Minibinder design against an SsgA family regulator

A tryptophan near the end of the target chain was the most distinctive residue of this site, lying in a helix that mixes hydrophobic side chains with aspartates. The target was an SsgA family sporulation and cell division regulator from Streptomycetaceae, possibly a single domain of it. All structures and binding effects described here were computed, and none was measured.

Target sequence: MDLITARTTMQLRTGVDTVVPVTAECSYSTADPFAVRCQFPGERDSVDWVFGRDLLARGLTAGCGDGDVHIAPADRQNVYIAVAGPNGVALLVASVSDLVDFLTRSYALVPKGTEGAHIDWDACIDRLLASPS

Starting binder, 85 residues: SITVKEGILRNSPNKTITIRLFLDENGKLVDVTAEGDDQEVADELAAFFRAEKAADKSDEPDTKLIRKAFKKFAKKFPQYQLLNN

Computed backbone of the complex, before any changes:
Amino acid sequence: MDLITARTTMQLRTGVDTVVPVTAECSYSTADPFAVRCQFPGERDSVDWVFGRDLLARGLTAGCGDGDVHIAPADRQNVYIAVAGPNGVALLVASVSDLVDFLTRSYALVPKGTEGAHIDWDACIDRLLASPS
Amino acid sequence: SITVKEGILRNSPNKTITIRLFLDENGKLVDVTAEGDDQEVADELAAFFRAEKAADKSDEPDTKLIRKAFKKFAKKFPQYQLLNN
Repeated sequence: MDLITARTTMQLRTGVDTVVPVTAECSYSTADPFAVRCQFPGERDSVDWVFGRDLLARGLTAGCGDGDVHIAPADRQNVYIAVAGPNGVALLVASVSDLVDFLTRSYALVPKGTEGAHIDWDACIDRLLASPS
Repeated sequence: SITVKEGILRNSPNKTITIRLFLDENGKLVDVTAEGDDQEVADELAAFFRAEKAADKSDEPDTKLIRKAFKKFAKKFPQYQLLNN
């Protein structure tokens, strides 16, 4: 299993004119080759969310969404990420260059269209057949 | 007696298919059901199992045909993965 991690500072909107910097820990693993994970530190607990790698890549150049996540360019240097949660919508502004660097590393590791080769079907099937009923 | 093996297949993003494999005491597949967010794909998953069972002539437990059905599904729908636990 190979893992790529990156830290990037995002601006979290907390009010009409108020933003707070937060550090996001983004990761990509060959064990979950279609997804990207972003972890945000909270005061007591970290917050994790998972979304499609290709969704993030498309969102850097054109607005797109899937369920609770919408990603769209803000300007040449920044991208909006909107995440719907139980307490409403969180809006984050992230660095395009940081996300491009992260995604480039992930696509160098697992090229688009090759993700399925990293899924160990035999191991998963063996675990399923061995599980208790 | 009948043993049920339940698997969850995930498409990215969070679309899932639940498959249930019904096995007799000899490990032979006696029934399969599949339900999910995309029922047409779930029906195709179940059909792969039924086709492999129809072609099977072995007296051994159905481990090989189950593996073959999953792998045929994975080839046609490479975006799905079988979840661990």

The tryptophan, W121, shared its helix with target I125, L128 and L129, and the binder's second helix lay against these through I66, F70 and A74. Binder R67 and K71 paired with the helix's aspartates, while binder R10, S12 and Q81 met a target loop carrying D32 and F34. A script chose the edits, making each variant from the template, the best design up to that point. Edits always refer to the binder.

1. N84P was predicted to leave binding about the same. The asparagine, in the binder's tail, had leaned on target R127 and hydrogen-bonded to it, whereas proline only grazed it. That bond appeared dispensable, and the starting design remained the template.

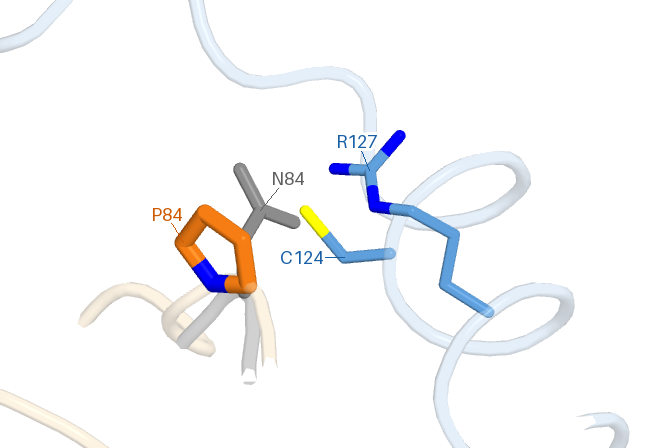
N84P beside target C124 and R127, with the old side chain gray, the new one orange and target residues blue. Each close-up shows one of several predicted models, with close polar atoms joined by dashes; the text follows the consensus of the predictions, so the two can differ.

2. K5L, L9M and Q79L together were predicted to weaken binding. In the first strand, L5 kept hydrophobic contact with target L128 and L129 but lost lysine's hydrogen bonds to the backbone of L129 and S131. Binder M9 gave up leucine's contact with target W121, as did the unedited F70, and L79 only brushed the surface. These losses probably outweighed new contacts near the target's terminus, though no single edit could be blamed.

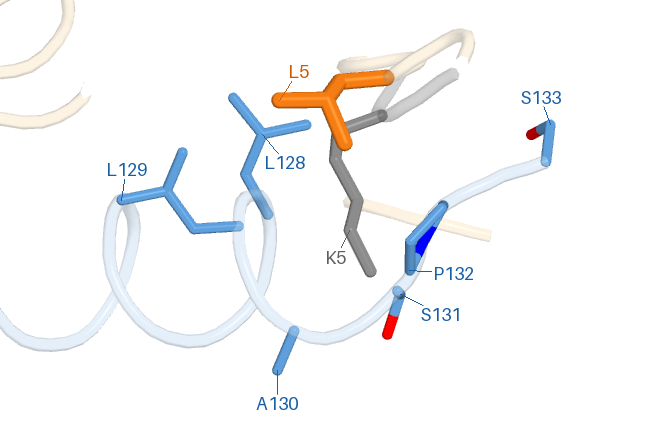
K5L beside the target stretch from L128 to S133.

3. With P13E, Q79E and N84F, predicted binding hardly moved. E13 traded proline's contact with target D66 for a salt bridge to target R58, E79 settled against target F34, and F84 spread over target A123, C124 and R127. These plausible contacts brought no net gain, and the edits were dropped.

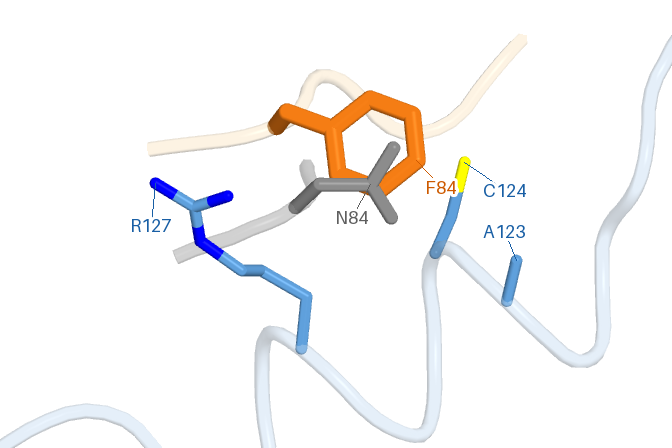
N84F with target A123, C124 and R127.

4. K5H, R67M and A74F made the design far less likely to bind, by the model. The binder could not be placed reliably, so the new contacts were unknown. Methionine could not have replaced R67's salt bridges to target D122 and D126, histidine lacked lysine's reach, and phenylalanine may have been too large where A74 met target W121. Any of these could have contributed.

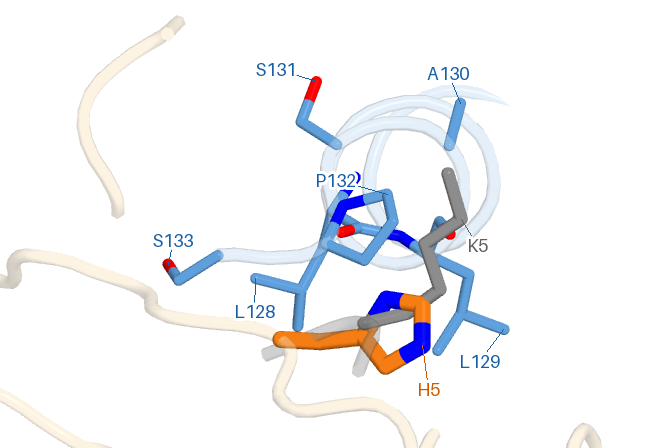
K5H and target residues L128 to S133.

5. L83I made no appreciable difference to predicted binding. Neither side chain held a lasting contact with the target from this tail position, and the leucine stayed.

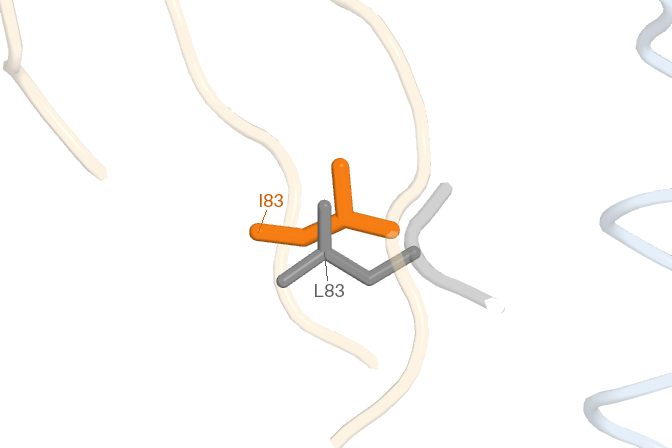
L83I, with no target residue near enough to draw.

6. Q81Y left the design about as likely to bind, by the model. Tyrosine, in the fourth strand, preserved glutamine's hydrogen bond to target D32 and its contact with I119, and also reached F34. The added aromatic contact was not enough to change the template.

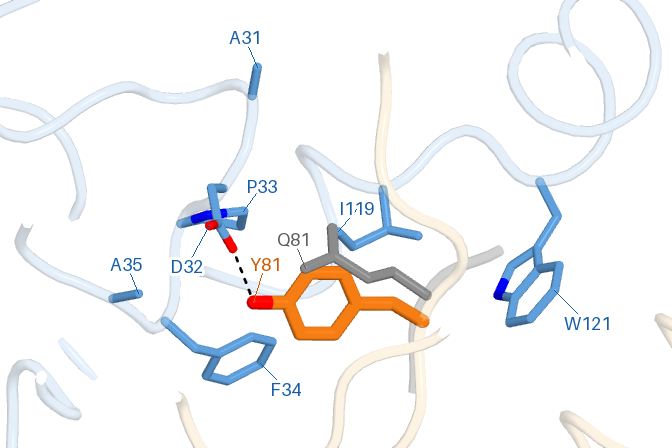
Q81Y among target D32, P33, F34 and I119.

7. P13K, N14I and Q81Y in combination were predicted to strengthen binding. In the second strand, N14 had made no persistent contact, but isoleucine nestled among target F34, A35, V50, F51 and G52. Y81 kept the hydrogen bond to target D32 and lay along D32, P33, F34 and I119, while K13 only skimmed target D66. Since Q81Y alone had been neutral, covering the hydrophobic patch with I14 was an attractive explanation, although that edit was not isolated. All three edits entered the template.

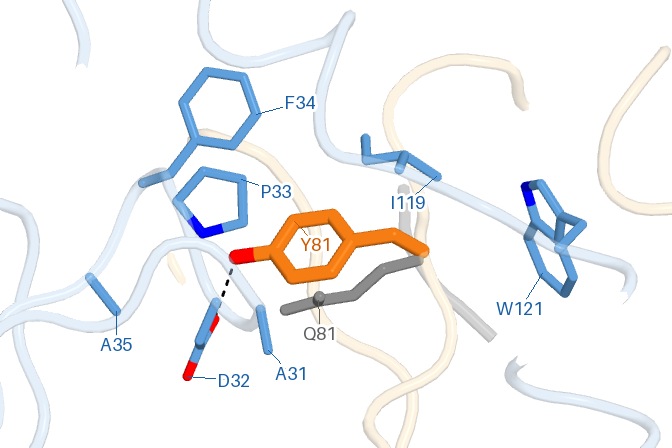
Q81Y beside the target's A31 to A35 stretch, I119 and W121.

8. I14V made binding more likely again, by the model, and was carried forward. Valine touched the same target residues as isoleucine, so the contacts did not explain the gain. Both are β-branched and suit a strand, and the shorter one may simply have fitted a shallow patch better.

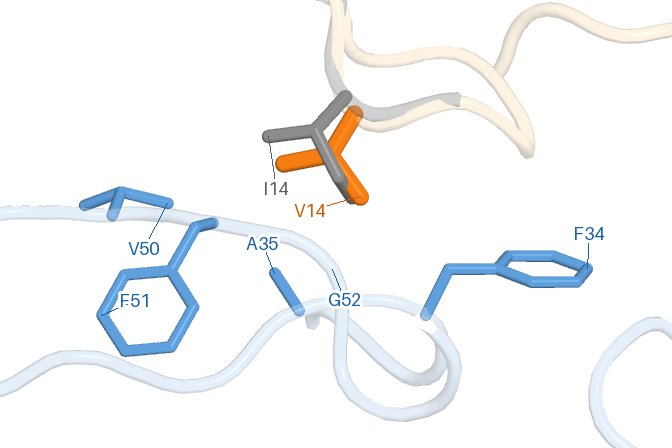
I14V against target F34, A35, V50, F51 and G52.

9. N84P, made on this newer template, was predicted to strengthen binding. Here asparagine had merely rested on target R127, whereas proline also reached A31 and C124. Next to it, binder N85 gained hydrogen bonds to the target's R127 backbone and to S131. Proline's restricted backbone may have positioned the tail, a benefit that evidently depended on context, given variant 1. The template took the edit.

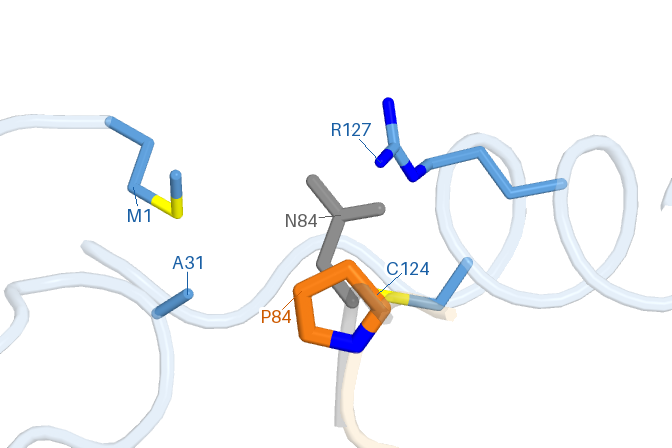
N84P with target A31, C124 and R127.

10. R10Y was predicted to weaken binding sharply. Arginine had formed a salt bridge with target D32, despite the like charge of target R37 nearby, and tyrosine found no stable partner. Binder S12 and V14 also lost hold of target F34, suggesting that the salt bridge had helped seat this whole region.

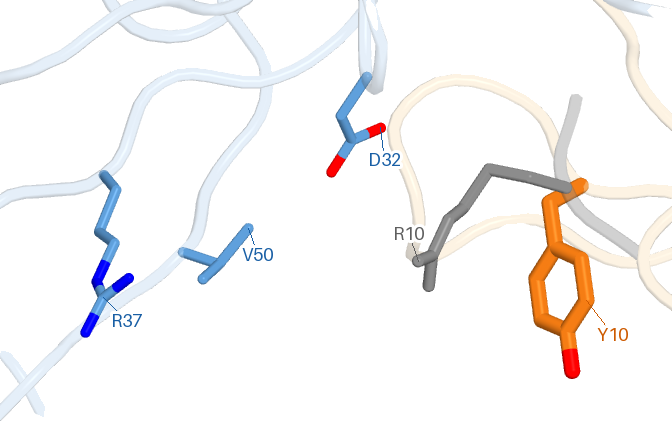
R10Y near target D32, R37 and V50.

11. A variant carrying V14H, Y81E and L83Y was much less likely to bind, by the model. H14 hydrogen-bonded to the backbone of target G52 but lost valine's contacts with F34 and A35. E81 replaced a hydrogen bond to target D32 with a nearby like charge, and although Y83 bonded to D32, binder R10's salt bridge disappeared. Repulsion and poorer hydrophobic cover were both plausible causes.

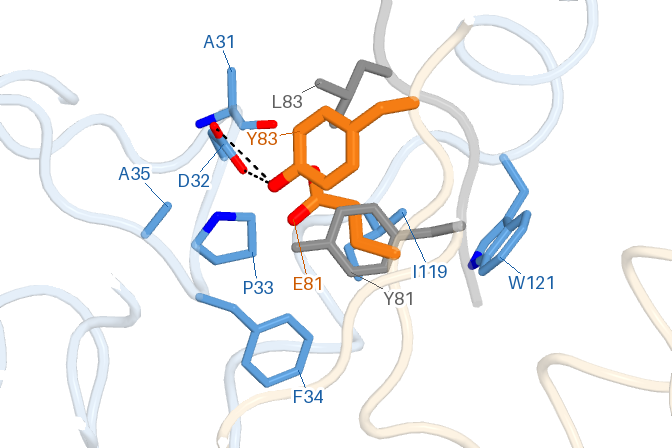
Y81E and L83Y near target D32, P33, F34 and I119.

12. N11Y brought a large predicted weakening of binding. The asparagine had only brushed target F34, and tyrosine made no consistent contact, so their own contacts explained little. However, binder V14 lost target F34 and binder K15 lost a salt bridge to target D66. The asparagine may have been shaping the turn that presented them.

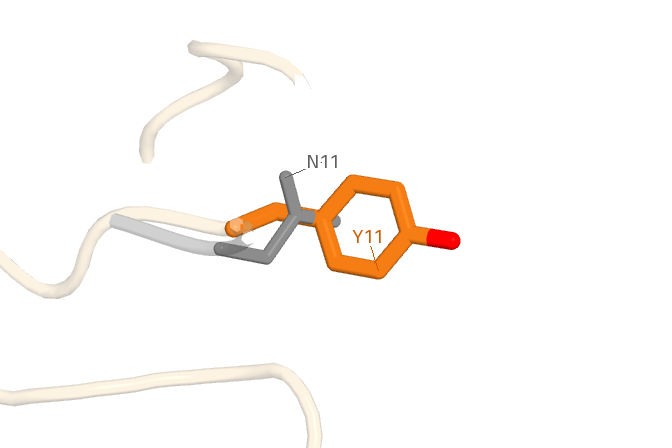
N11Y, with no target residue within drawing range.

13. Y81Q, restoring the original glutamine, was predicted to weaken binding greatly. It still touched target P33 and I119 but lost F34 and the hydrogen bond to D32. The two residues had been interchangeable in variant 6, so the tyrosine seemed to have become important once the surrounding positions changed.

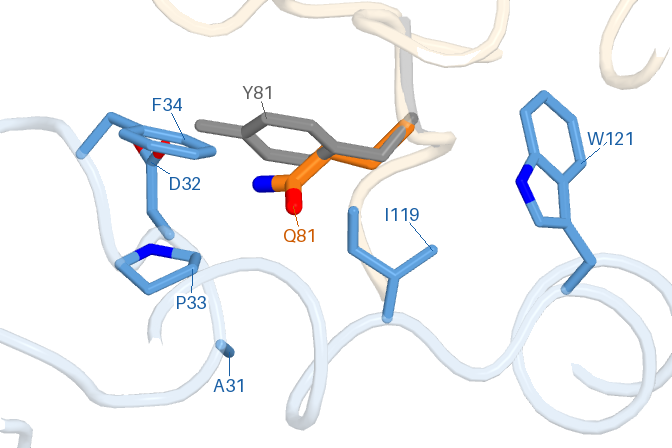
Y81Q beside target D32, P33, F34 and I119.

14. By the model, F70R left the design far less likely to bind. Arginine kept contact with target W121 and I125 and paired with D122, but no longer reached L128. Meanwhile binder R67 and K71 lost their own bridges to D122, and A74 parted from W121. The new charge appeared to displace existing pairs while covering the hydrophobic face poorly.

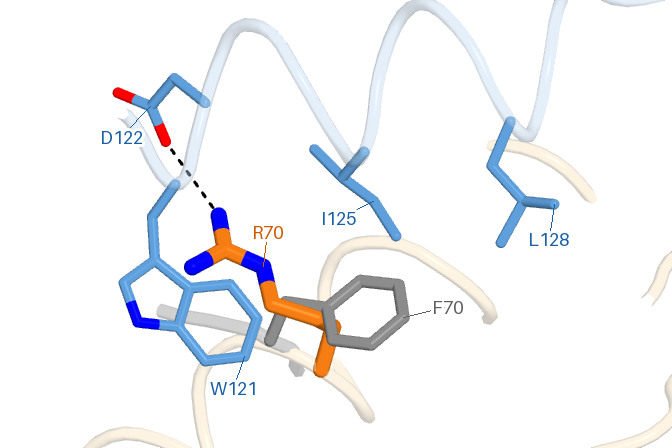
F70R with target W121, D122, I125 and L128.

15. For K5R, predicted binding was essentially unchanged. Arginine retained the hydrogen bonds to the backbone of target L129 and S131 and added contact with P132, while binder T3 and N85 each gave up an interaction. Either long, basic side chain seemed suited to the end of the target helix, and the template kept lysine.

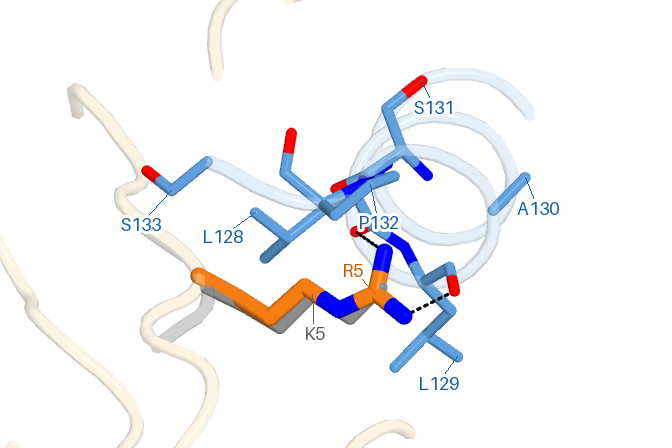
K5R alongside target L128, L129, S131 and P132.

16. F70W was predicted to weaken binding substantially. Like arginine at this position, tryptophan touched target W121 and I125 but missed L128. Binder R67 lost its bridge to target D122, and N85 lost its hydrogen bonds. Since this replacement was itself aromatic, the position probably required phenylalanine's size and shape as well as its hydrophobicity.

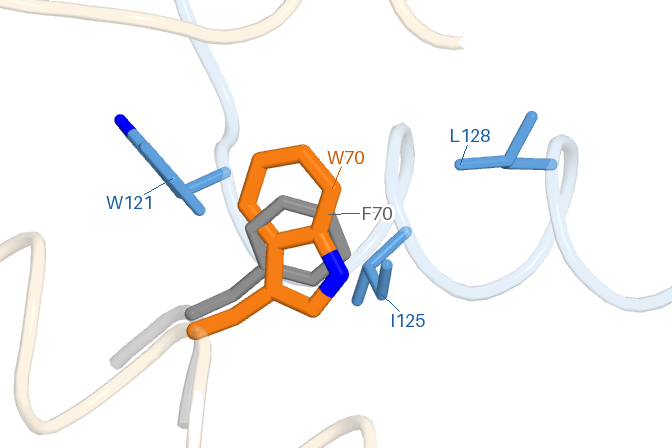
F70W against target W121, I125 and L128.

17. Y80W left the design neither more nor less likely to bind, by the model. Both rings, in the fourth strand, stayed at the fringe of target W121. Binder F73 gained contact with it as L9 lost contact, and the edit was not kept.

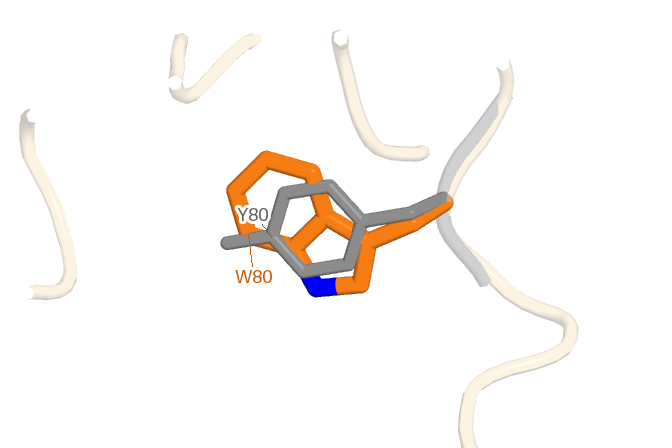
Y80W, with no target residue close enough to show.

18. Together, T3H, K5L and R10Q were predicted to weaken binding severely. H3 touched target S133 as threonine had, but L5 again lacked the hydrogen bonds to the target backbone, and Q10 reduced the salt bridge with target D32 to a hydrogen bond. The result agreed with variants 2 and 10, without showing which edit cost most.

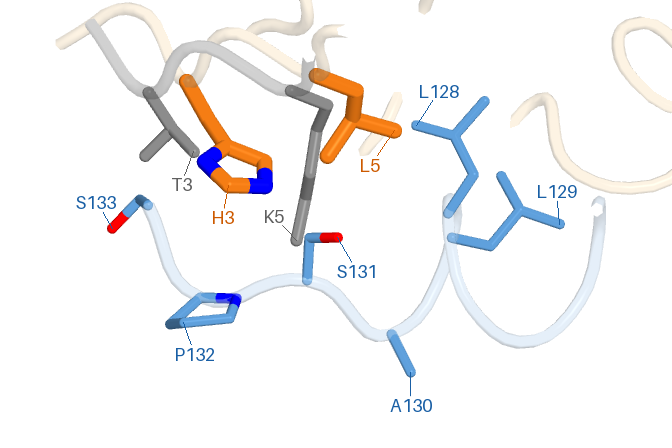
K5L and T3H near target residues L128 to S133.

The best design overall was variant 9, which differed from the start by P13K, N14V, Q81Y and N84P. It was far more likely to bind than the starting design, by the model, and its interface was predicted with confidence.

Final binder: SITVKEGILRNSKVKTITIRLFLDENGKLVDVTAEGDDQEVADELAAFFRAEKAADKSDEPDTKLIRKAFKKFAKKFPQYYLLPN

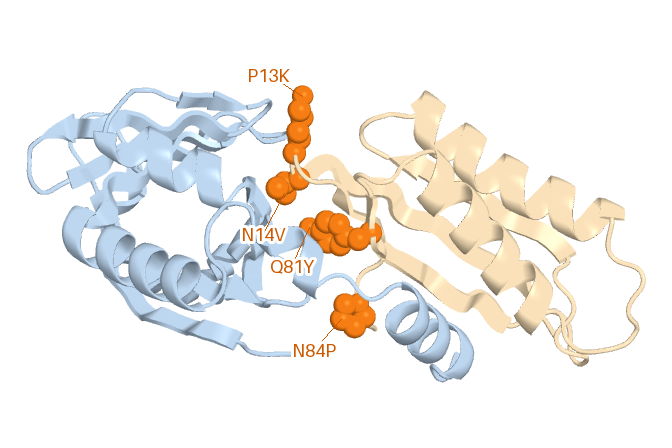
The whole final complex, with the target pale blue, the binder pale orange and side chains that differ from the start as orange spheres.

On the target helix, the predictions favored phenylalanine at binder position 70, spanning target W121, I125 and L128, over both arginine and tryptophan. Binder L9, I66, A74 and L82 supplied the surrounding hydrophobic contacts, and R67 and K71 matched the helix's aspartates, though none was tested alone. At binder position 5, lysine or arginine could hydrogen-bond to the target backbone, while leucine and histidine appeared only in variants with weaker predicted binding.

Around target D32 and F34, the predictions favored arginine at binder position 10 for the salt bridge, asparagine at 11 and a small branched hydrophobic residue at 14, with valine ahead of isoleucine. With those in place, they favored tyrosine at 81 and proline at 84. They argued against removing the positive charge facing target D32, adding bulk at binder position 11 and, less certainly, putting an acid at 81.